# Meeting a helix histidine: an antibody against an HPt domain

What would you set against a histidine on a helix, with a lysine and a glycine just beyond it? In HPt domains, a histidine like this one typically carries a phosphate in signalling relays. Our target is an HPt domain-containing protein from Oceanospirillales, and the sequence shown may be one domain of it. The binder is an antibody Fv, a heavy and a light variable domain. Every structure and every outcome here is computed; nothing has been measured at the bench.

Target sequence: MLEEIMEDEFPELIQVYIADSDPRIKALQQALDAKDCTELRHISHSFKGASGNIAALPLADLCFKLEEEARNDSLENITSLISRIDNEYQSVRSILLSLVS

Starting antibody: VH: DVQLQESGPSLVKPSQTLSLTCSVTGDSITDGFWSWIRKFPGNRLEYMGYVSISGITFYNPSLKSRISITRDTSKNQYYLDLNSVTTEDTATYYCANGPGQYWGQGTLVTVSA VL: DIVLTQSPATLSVTPGNSVSLSCRASQSVSDFLHWYQQKSHESPRLLIKFASESVSGIPSRFSGSGSGTDFTLSINSVETEDFGMYFCQQFATFPVTFGGGTKLEIK

Modelled complex:
């Protein structure tokens, strides 16, 4: 499915997505450690958009959920939500790498 | 608050192109992904496709040869073109944010000779 | 495509009673499933996200459960305003798909 959409630019799109998103996982944890809801919101917003660009819809919607939690200053479940985002990202990352190998 | 509104013709003849506009207020269409969803008579929903924050499109394979989703960021609008329609394309068409966080009011399009 | 099978197709209930609506996926969708309500002459509205998460502005009598392939929407003490259509939607795998719906009607 994803391969068919962007054949000529697909490896470059994947490489950019991973290069941008690996740091996003670390930045989310750092923002949580600092209890920085503004930074959590900004990172999750960016991650949501990037994930939609590659049809990673579960990840995009998890990022939307994090964005809403951070907008409301609701820190209670954000630790587990970032863990879910990390797990889903690793799954997406693995699939994307297999498509360009 | 995000609001979406569909506009376009309510009657289209077979073999023609169905063209709809979604006007978005309360958010920029560059800040999320924007979908077209339709509901057939008999209450069956079909997710038609979306346009991403970067303008990349993803279409339901059932429609891929006939569907085009485009946008005009200066008007904060996105569009549906569905080519070569038949009476089986008669449905209520909705624009939506993401998988369905926000929905437009819906517009009934009838395909009839 | 992932097929979502909703049952029953129609559920008749007396207001005040509790009901459960079923959605079954043809393969695992984890908890990447949303529930929508659509009343007559209205657009669908998001009711439950991620199988079980509440949505702001939705009455607490609505709850969801399940993961993988089997999902349940529960309505405790149905009110007359709850009658209408209910749809499940998976977004684990593109294309996004919907169940065929359950009509909740007055007995």
């Amino acid at each position: 499915m994803l391969e068919e959409i962007m054949e000529d630019e697909f490896p470059e799109l994947i490489q950019v997505y991973i290069a941008d998103s690996d740091p996003r996982i670390k930045a989310l944890q750092q923002a949580l450690d600092a209890k920085d809801c503004t930074e959590l919101r900004h990172i999750s917003h960016s991650f949501k958009g990037a994930s939609g660009n590659i049809a990673a819809l579960p990840l995009a919607d998890l990022c939307f959920k994090l964005e809403e939690e951070a907008r409301n200053d609701s820190l209670e479940n954000i630790t587990s939500l970032i863990s879910r985002i990390d797990n889903e990202y690793q799954s997406v990352r693995s699939i994307l790498l297999s498509l360009v190998s | 608050d995000v609001q979406l509104q569909e506009s376009g013709p309510s009657l289209v003849k077979p073999s023609q192109t169905l063209s709809l506009t979604c006007s978005v207020t309360g958010d920029s269409i560059t800040d999320g992904f924007w979908s077209w969803i339709r509901k057939f008579p008999g209450n069956r929903l079909e997710y038609m496709g979306y346009v991403s924050i970067s303008g990349i499109t993803f279409y339901n394979p059932s429609l891929k040869s006939r569907i085009s989703i485009t946008r005009d960021t200066s008007k904060n609008q996105y569009y549906l073109d569905l080519n070569s329609v038949t009476t089986e394309d008669t449905a209520t068409y909705y624009c939506a944010n993401g998988p369905g966080q926000y929905w437009g009011q819906g517009t009934l399009v009838t395909v009839s000779a | 495509d992932i097929v979502l099978t909703q049952s029953p197709a129609t559920l008749s209930v007396t207001p005040g009673n509790s009901v459960s609506l079923s959605c079954r996926a043809s393969q695992s969708v984890s908890d990447f499933l949303h529930w929508y309500q659509q009343k007559s002459h209205e657009s669908p509205r998001l009711l439950i996200k991620f199988a079980s998460e509440s949505v702001s502005g939705i009455p607490s009598r609505f709850s969801g459960s399940g993961s993988g392939t089997d999902f349940t929407l529960s309505i405790n003490s149905v009110e007359t305003e709850d009658f209408g259509m209910y749809f499940c939607q998976q977004f684990a795998t593109f294309p996004v798909t919907f169940g065929g719906g359950t009509k909740l009607e007055i007995k």

Residues are numbered sequentially along each chain. The histidine is the target's H45, with K48 and G49 beside it. Heavy CDR-H1 and CDR-H2 cover this end and nearby N53. CDR-H3 and the light chain meet L57, P58 and D61, and the light chain also faces the charged K65, R84 and E88.

## Heavy D31T, light E53S/F91I

In the starting design, heavy D31 in CDR-H1 packs against H45. Light E53 in CDR-L2 forms a salt bridge with K65, and light F91 in CDR-L3 packs on P58 and D61. Is it true that swapping these to T, S and I would leave binding to the target unaffected?

Yes, predicted binding is essentially unchanged, and the starting design remains the incumbent. T31 still packs on H45, and its backbone hydrogen-bonds to K48. I91 keeps P58 and D61, while S53 only grazes R84. Light K49 gains a salt bridge with D61, which may offset the one lost at K65.

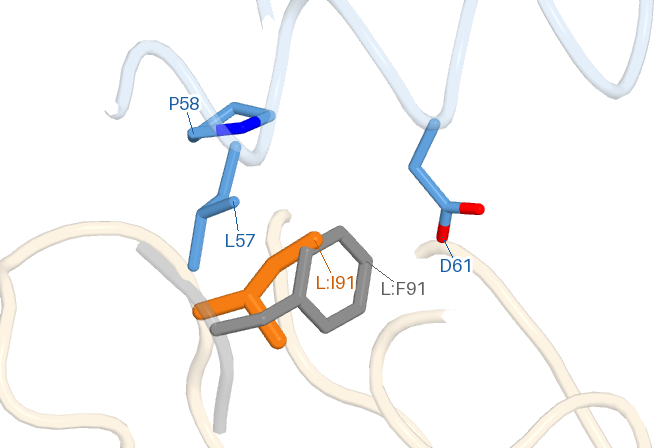
Light F91I, with the old side chain in gray, the new one in orange and target residues L57, P58 and D61 in blue. Dashes in these pictures mark polar contacts in a single prediction; a bond that most other predictions lack is treated as absent in the text.

## Heavy S52L, light F32V

Heavy S52, in CDR-H2, hydrogen-bonds to N53 and packs on it. Light F32, in CDR-L1, packs on P58 and E88. Is binding to the target diminished in the S52L/F32V variant?

Yes, it is predicted to fall a long way, and the incumbent stays. The model finds no reliable placement for this variant, so its new contacts cannot be read. Leucine cannot hydrogen-bond to N53 through its side chain, and valine lacks an aromatic ring; either loss could contribute.

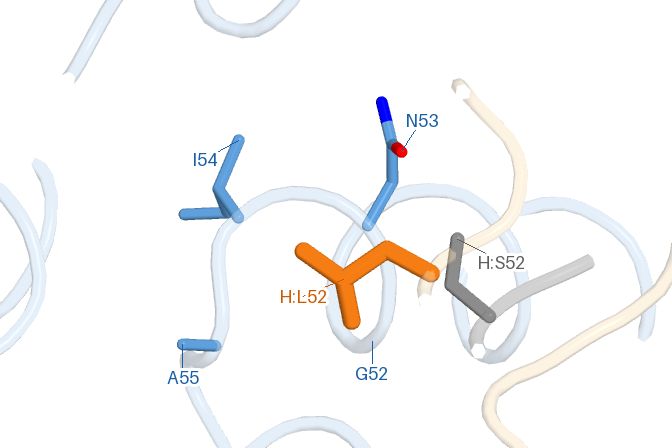
Heavy S52L beside target residues G52, N53, I54 and A55.

## Heavy P99R/Q101E, light A92R

Two swaps fall in CDR-H3, where P99 packs on D61, and Q101 hydrogen-bonds to D61 and packs on F64. The third is in CDR-L3, where A92 lightly touches P58. What does this variant do to binding?

Binding is predicted to improve, so all three swaps are carried forward. R99 packs on F64, E101 just brushes it, and light R92 forms a salt bridge with E88. Heavy F33 trades L57 for K48 and G52, while heavy D31 and I53 lose H45 and G49. The new charge pair at E88 is a likely help, but the three swaps are not separated.

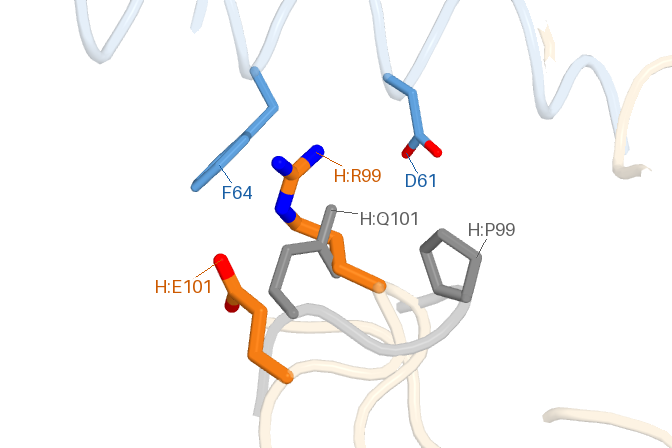
Heavy P99R and Q101E beside target residues D61 and F64.

## Heavy R99P, light R92A

Now R99 packs on F64, and light R92 pairs with E88. Would binding to the target be unaffected if R99 became proline and R92 alanine, with E101 left in place?

No, binding is predicted to drop, and the incumbent holds. P99 barely reaches D61 and A92 barely reaches P58. Heavy D31 and I53 regain H45 and G49, and heavy F33 reaches A60, yet this does not compensate. Uncharged alanine cannot pair with E88, a plausible part of the loss.

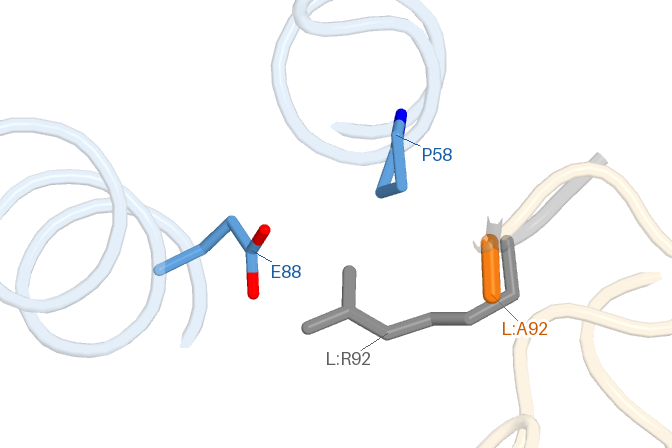
Light R92A beside target residues P58 and E88.

## Light S30A/E53V

Light S30, in CDR-L1, has no steady contact with the target; light E53 has its salt bridge with K65. Is binding diminished in the S30A/E53V variant?

Yes, and by a large margin in the prediction; the incumbent is kept. No trustworthy pose emerges. Valine cannot pair with K65, but neither could the serine tried here earlier, in a variant that held level. Lost charge alone may therefore not explain the size of the fall.

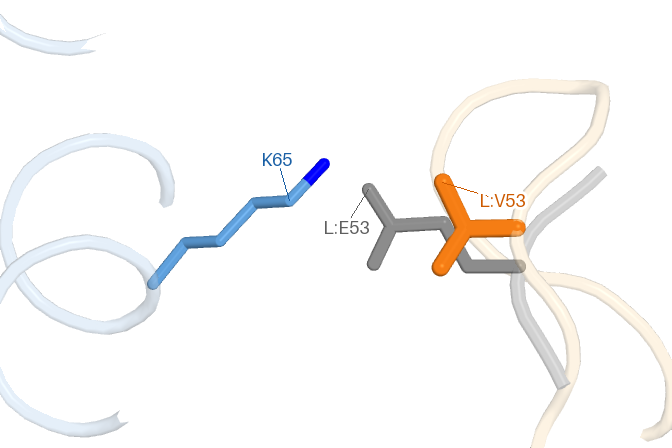
Light E53V beside target residue K65.

## Light S30N/F94L

S30 still has no steady contact, and light F94, in CDR-L3, packs on M1. How does the S30N/F94L variant change binding to the target?

It is predicted to reduce it, so neither swap is kept. N30 remains without a steady contact. L94 moves to A55 and L57, and light F32 gains E88. These contacts do not explain the loss, though the missing aromatic ring at 94 may matter.

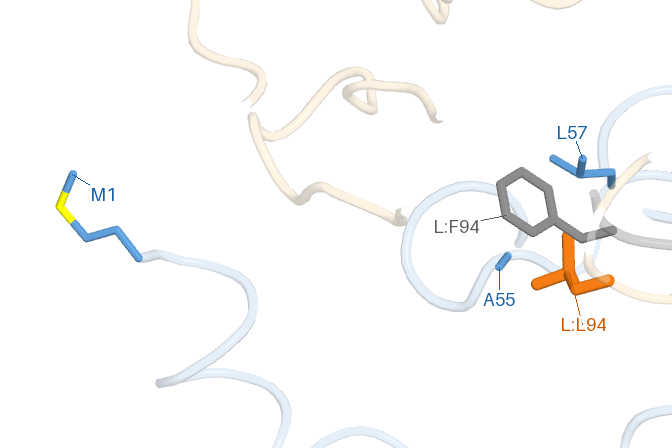
Light F94L beside target residues M1, A55 and L57.

## Heavy S52N, light F50Y/F94Y

Heavy S52 hydrogen-bonds to N53 and packs on it. Light F50, in CDR-L2, packs on D61 and K65, and light F94 packs on M1. Would these three swaps leave binding unaffected?

Yes, the prediction is essentially level, and the incumbent stays. N52 hydrogen-bonds to N53 and to the backbone of G49. Y50 hydrogen-bonds to D61 and adds packing on L62, while Y94 packs on I5, A55 and L57. Heavy F33 gains L57 and A60, and heavy I53 gains K48. The swaps preserve polarity at 52 and aromaticity at 50 and 94, which may be why little changes.

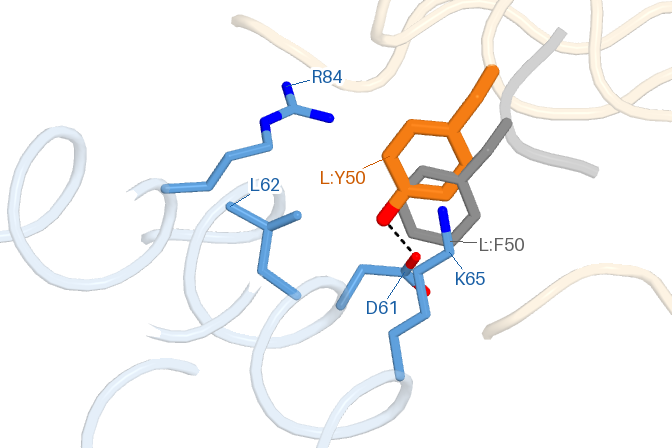
Light F50Y beside target residues D61, L62, K65 and R84.

## Heavy S54G, light D31S

Heavy S54, in CDR-H2, hydrogen-bonds to N53. Light D31, in CDR-L1, forms a salt bridge with R84. Is binding to the target diminished when they become glycine and serine?

Yes, the predicted loss is large, and the incumbent remains. The model gives no dependable pose. Glycine has no side chain to offer N53, and serine has no charge to offer R84; the variant cannot say which counts for more.

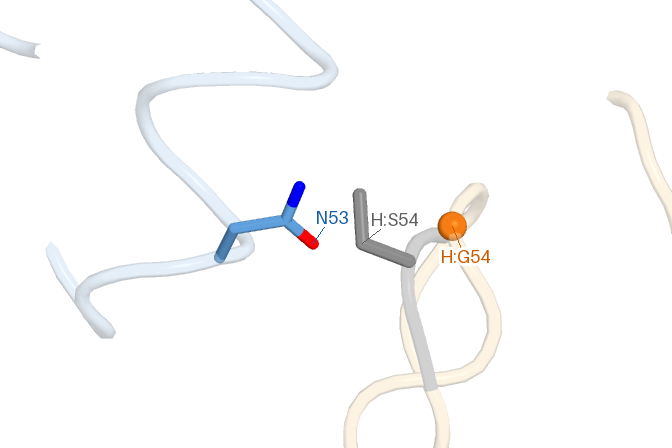
Heavy S54G beside target residue N53.

## Heavy F58I, light S54R

Heavy F58, in CDR-H2, packs on I5, N53, I54 and A55. Light S54, in CDR-L2, has no steady contact. What is the consequence of this pair for binding?

Binding is predicted to be enhanced, and both swaps join the incumbent. I58 keeps only I5 and A55, R54 still finds no steady partner, and light F94 shifts from M1 to I5 and A55. A smaller greasy side chain may suit this patch, though the contacts do not fully explain the gain.

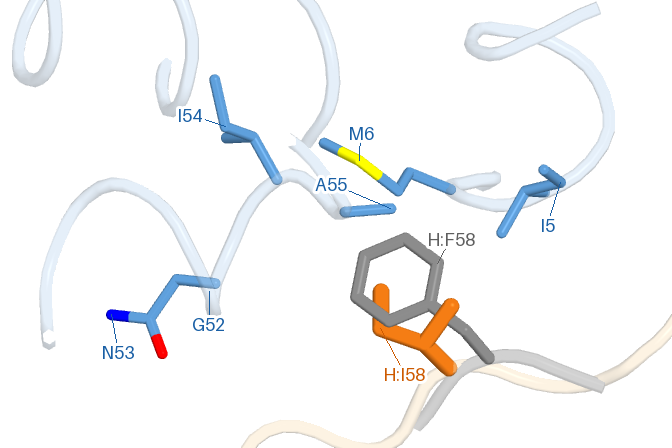
Heavy F58I beside target residues I5, M6, G52, N53, I54 and A55.

## Heavy F33N/S52N/Y59I

Heavy F33, in CDR-H1, packs on K48, G52 and A60. S52 hydrogen-bonds to N53, and Y59 lightly touches I5. Would binding be unaffected by all three swaps?

No, it is predicted to drop, and the incumbent is unchanged. N33 only grazes L57. N52 keeps its hydrogen bond and packs on N53, I59 touches I5 as lightly as before, and heavy I53 packs on G49. Replacing a large aromatic with a small polar residue at 33 is the likeliest cause, though not an isolated one.

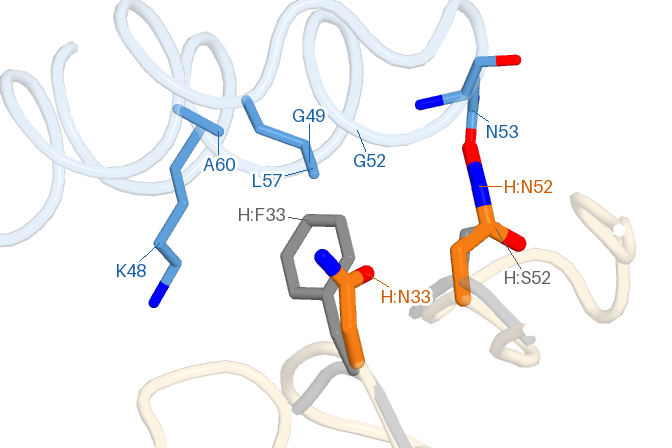
Heavy F33N and S52N beside target residues K48, G49, G52, N53, L57 and A60.

## Heavy I53M/G98S

Heavy I53, in CDR-H2, touches K48 and G49 only lightly, and G98, in CDR-H3, has no steady contact. Is binding diminished in the I53M/G98S variant?

No, it is predicted to be enhanced, and both swaps are carried forward. M53 packs on H45, K48 and G49, while S98 just touches L57. Heavy F33 gains G49 and R99 gains D61. Methionine's longer nonpolar side chain probably helps cover the histidine end.

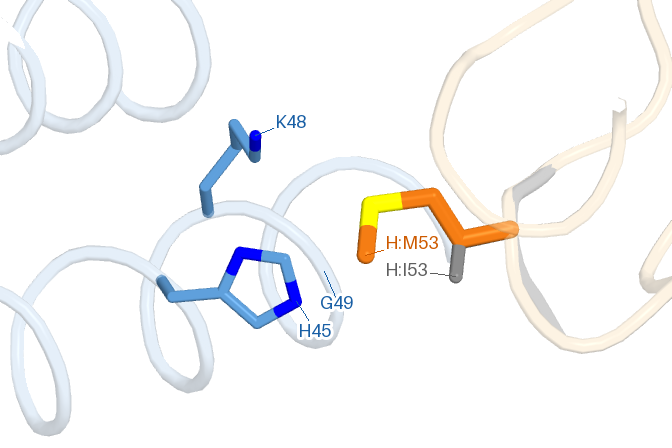
Heavy I53M beside target residues H45, K48 and G49.

## Heavy M53F/S54T, light F91M

M53 packs on H45, K48 and G49; heavy S54 hydrogen-bonds to N53; light F91 packs on L57, P58 and D61. How does changing all three affect binding?

It is predicted to reduce it, so the incumbent stays. F53 keeps the same three neighbours and T54 keeps its hydrogen bond, but M91 barely touches L57 and P58. Heavy D31 pairs with K48 yet sits near like-charged E67. Heavy Y50 gains packing on G52, and F33 loses G49. The thinner contact at 91 may contribute, although isoleucine there held level in other company.

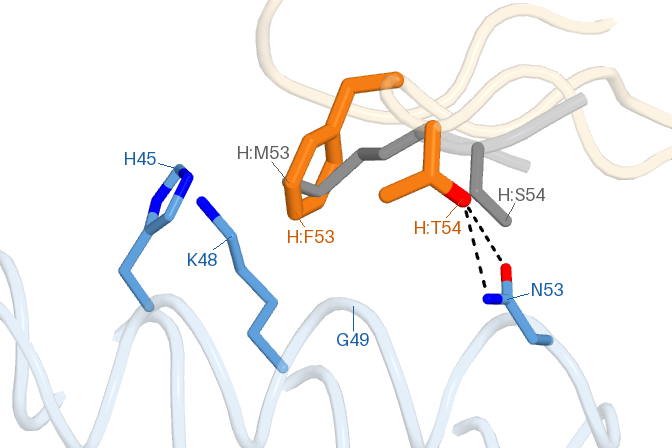
Heavy M53F and S54T beside target residues H45, K48, G49 and N53.

## Heavy S54V/I56R, light F32I

Heavy S54 hydrogen-bonds to N53, heavy I56 packs on N53, and light F32 packs on P58 and L62. Would binding hold steady with these swaps?

No, a drop is predicted, and the incumbent is retained. V54 only brushes N53, and I32 keeps P58 alone. R56 gains a salt bridge with E9 and a hydrogen bond to the backbone of N53. R99 exchanges packing on D61 for salt bridges with D61 and E68, while I58 loses A55. Valine's inability to hydrogen-bond may outweigh the added charge pairs.

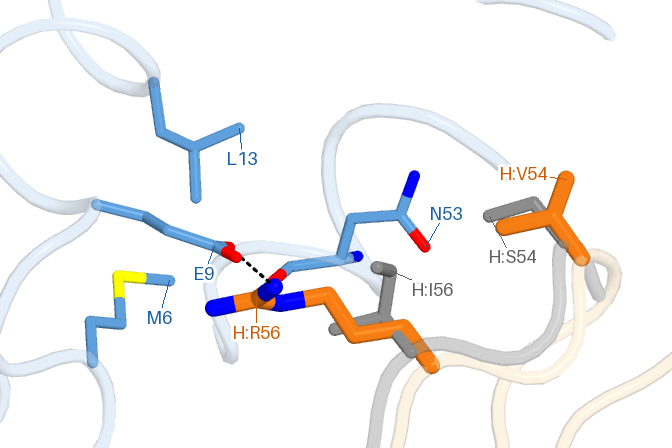
Heavy I56R and S54V beside target residues M6, E9, L13 and N53.

## Heavy S54G, light R92P/F94L

Heavy S54 holds N53 by a hydrogen bond. Light R92 packs on P58 and pairs with E88, and light F94 packs on I5 and A55. Is binding diminished in this variant?

Yes, severely, according to the prediction, and the incumbent stands. Again no pose is reliable enough to read. The swaps remove a polar side chain, a charge and an aromatic ring, so several losses may combine.

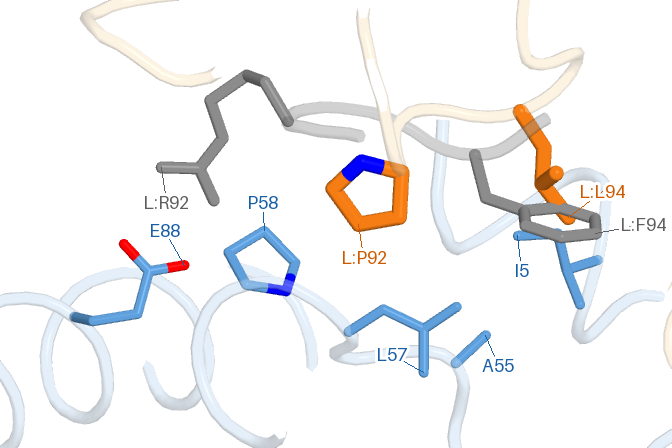
Light F94L and R92P beside target residues I5, A55, L57, P58 and E88.

## Heavy I58F, light F91P/R92A

Heavy I58 packs on I5 and A55, light F91 on L57, P58 and D61, and light R92 on P58 while pairing with E88. What happens to binding when all three change?

It is predicted to be greatly reduced, and the incumbent is kept. F58 spreads over I5, M6, N53, I54 and A55, but P91 and A92 make only slight contacts. Light F32 gains E88, K49 pairs with D61, and F50 swaps K65 for L62. Heavy F33 loses G49 and M53 loses H45. Losing the charge opposite E88 is one likely factor.

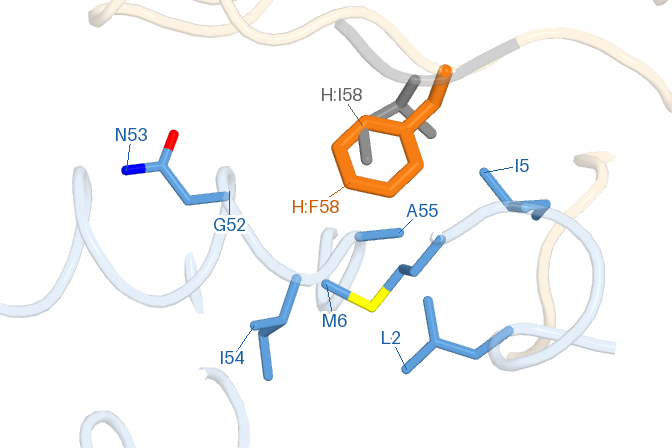
Heavy I58F beside target residues L2, I5, M6, G52, N53, I54 and A55.

## The design that remains

The overall best carries heavy I53M/F58I/G98S/P99R/Q101E and light S54R/A92R. Its predicted binding is far better than that of the starting antibody.

Final antibody: VH: DVQLQESGPSLVKPSQTLSLTCSVTGDSITDGFWSWIRKFPGNRLEYMGYVSMSGITIYNPSLKSRISITRDTSKNQYYLDLNSVTTEDTATYYCANSRGEYWGQGTLVTVSA VL: DIVLTQSPATLSVTPGNSVSLSCRASQSVSDFLHWYQQKSHESPRLLIKFASERVSGIPSRFSGSGSGTDFTLSINSVETEDFGMYFCQQFRTFPVTFGGGTKLEIK

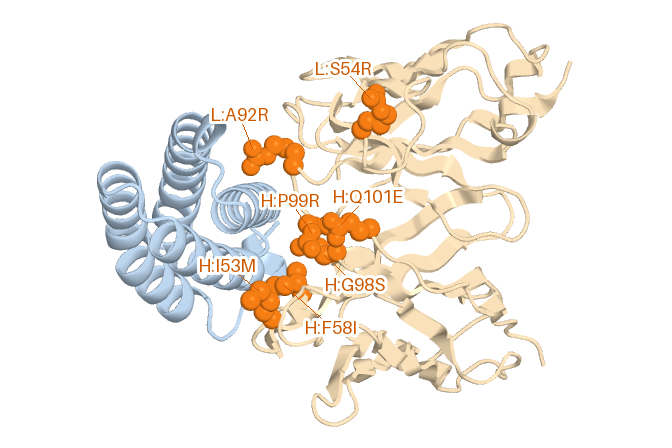
The whole final complex, with the target in pale blue, the binder in pale orange and the side chains changed from the start as orange spheres.

## What this target asks of a binder

What do the predictions favor? At the histidine end, a long nonpolar side chain at heavy 53, methionine here, over H45, K48 and G49, with an aromatic at heavy 33 beside it. Opposite N53, they favor small polar residues: serine at heavy 54, where glycine, threonine and valine all appeared in losing variants, and serine or perhaps asparagine at heavy 52. Against I5 and A55, isoleucine at heavy 58 looks preferable to phenylalanine.

On the light chain, aromatics suit 32, 50 and 94, with tyrosine apparently tolerated at the last two. Phenylalanine at 91 is a sound choice, though isoleucine once held level. The charged edge favors opposite charges: arginine at light 92 for E88, aspartate at light 31 for R84, and glutamate at light 53 for K65, the last with more doubt because serine was once tolerated. Arginine at heavy 99 sits well against D61 and F64, despite lying near K48.

What should you avoid? Nonpolar side chains facing N53, proline at light 91 or 92, and trading a charge pair for a neutral residue without compensation. Nor should you simply count contacts: heavy 58 does better in the predictions with fewer. Most swaps were tested in company, so treat these as leanings, not laws.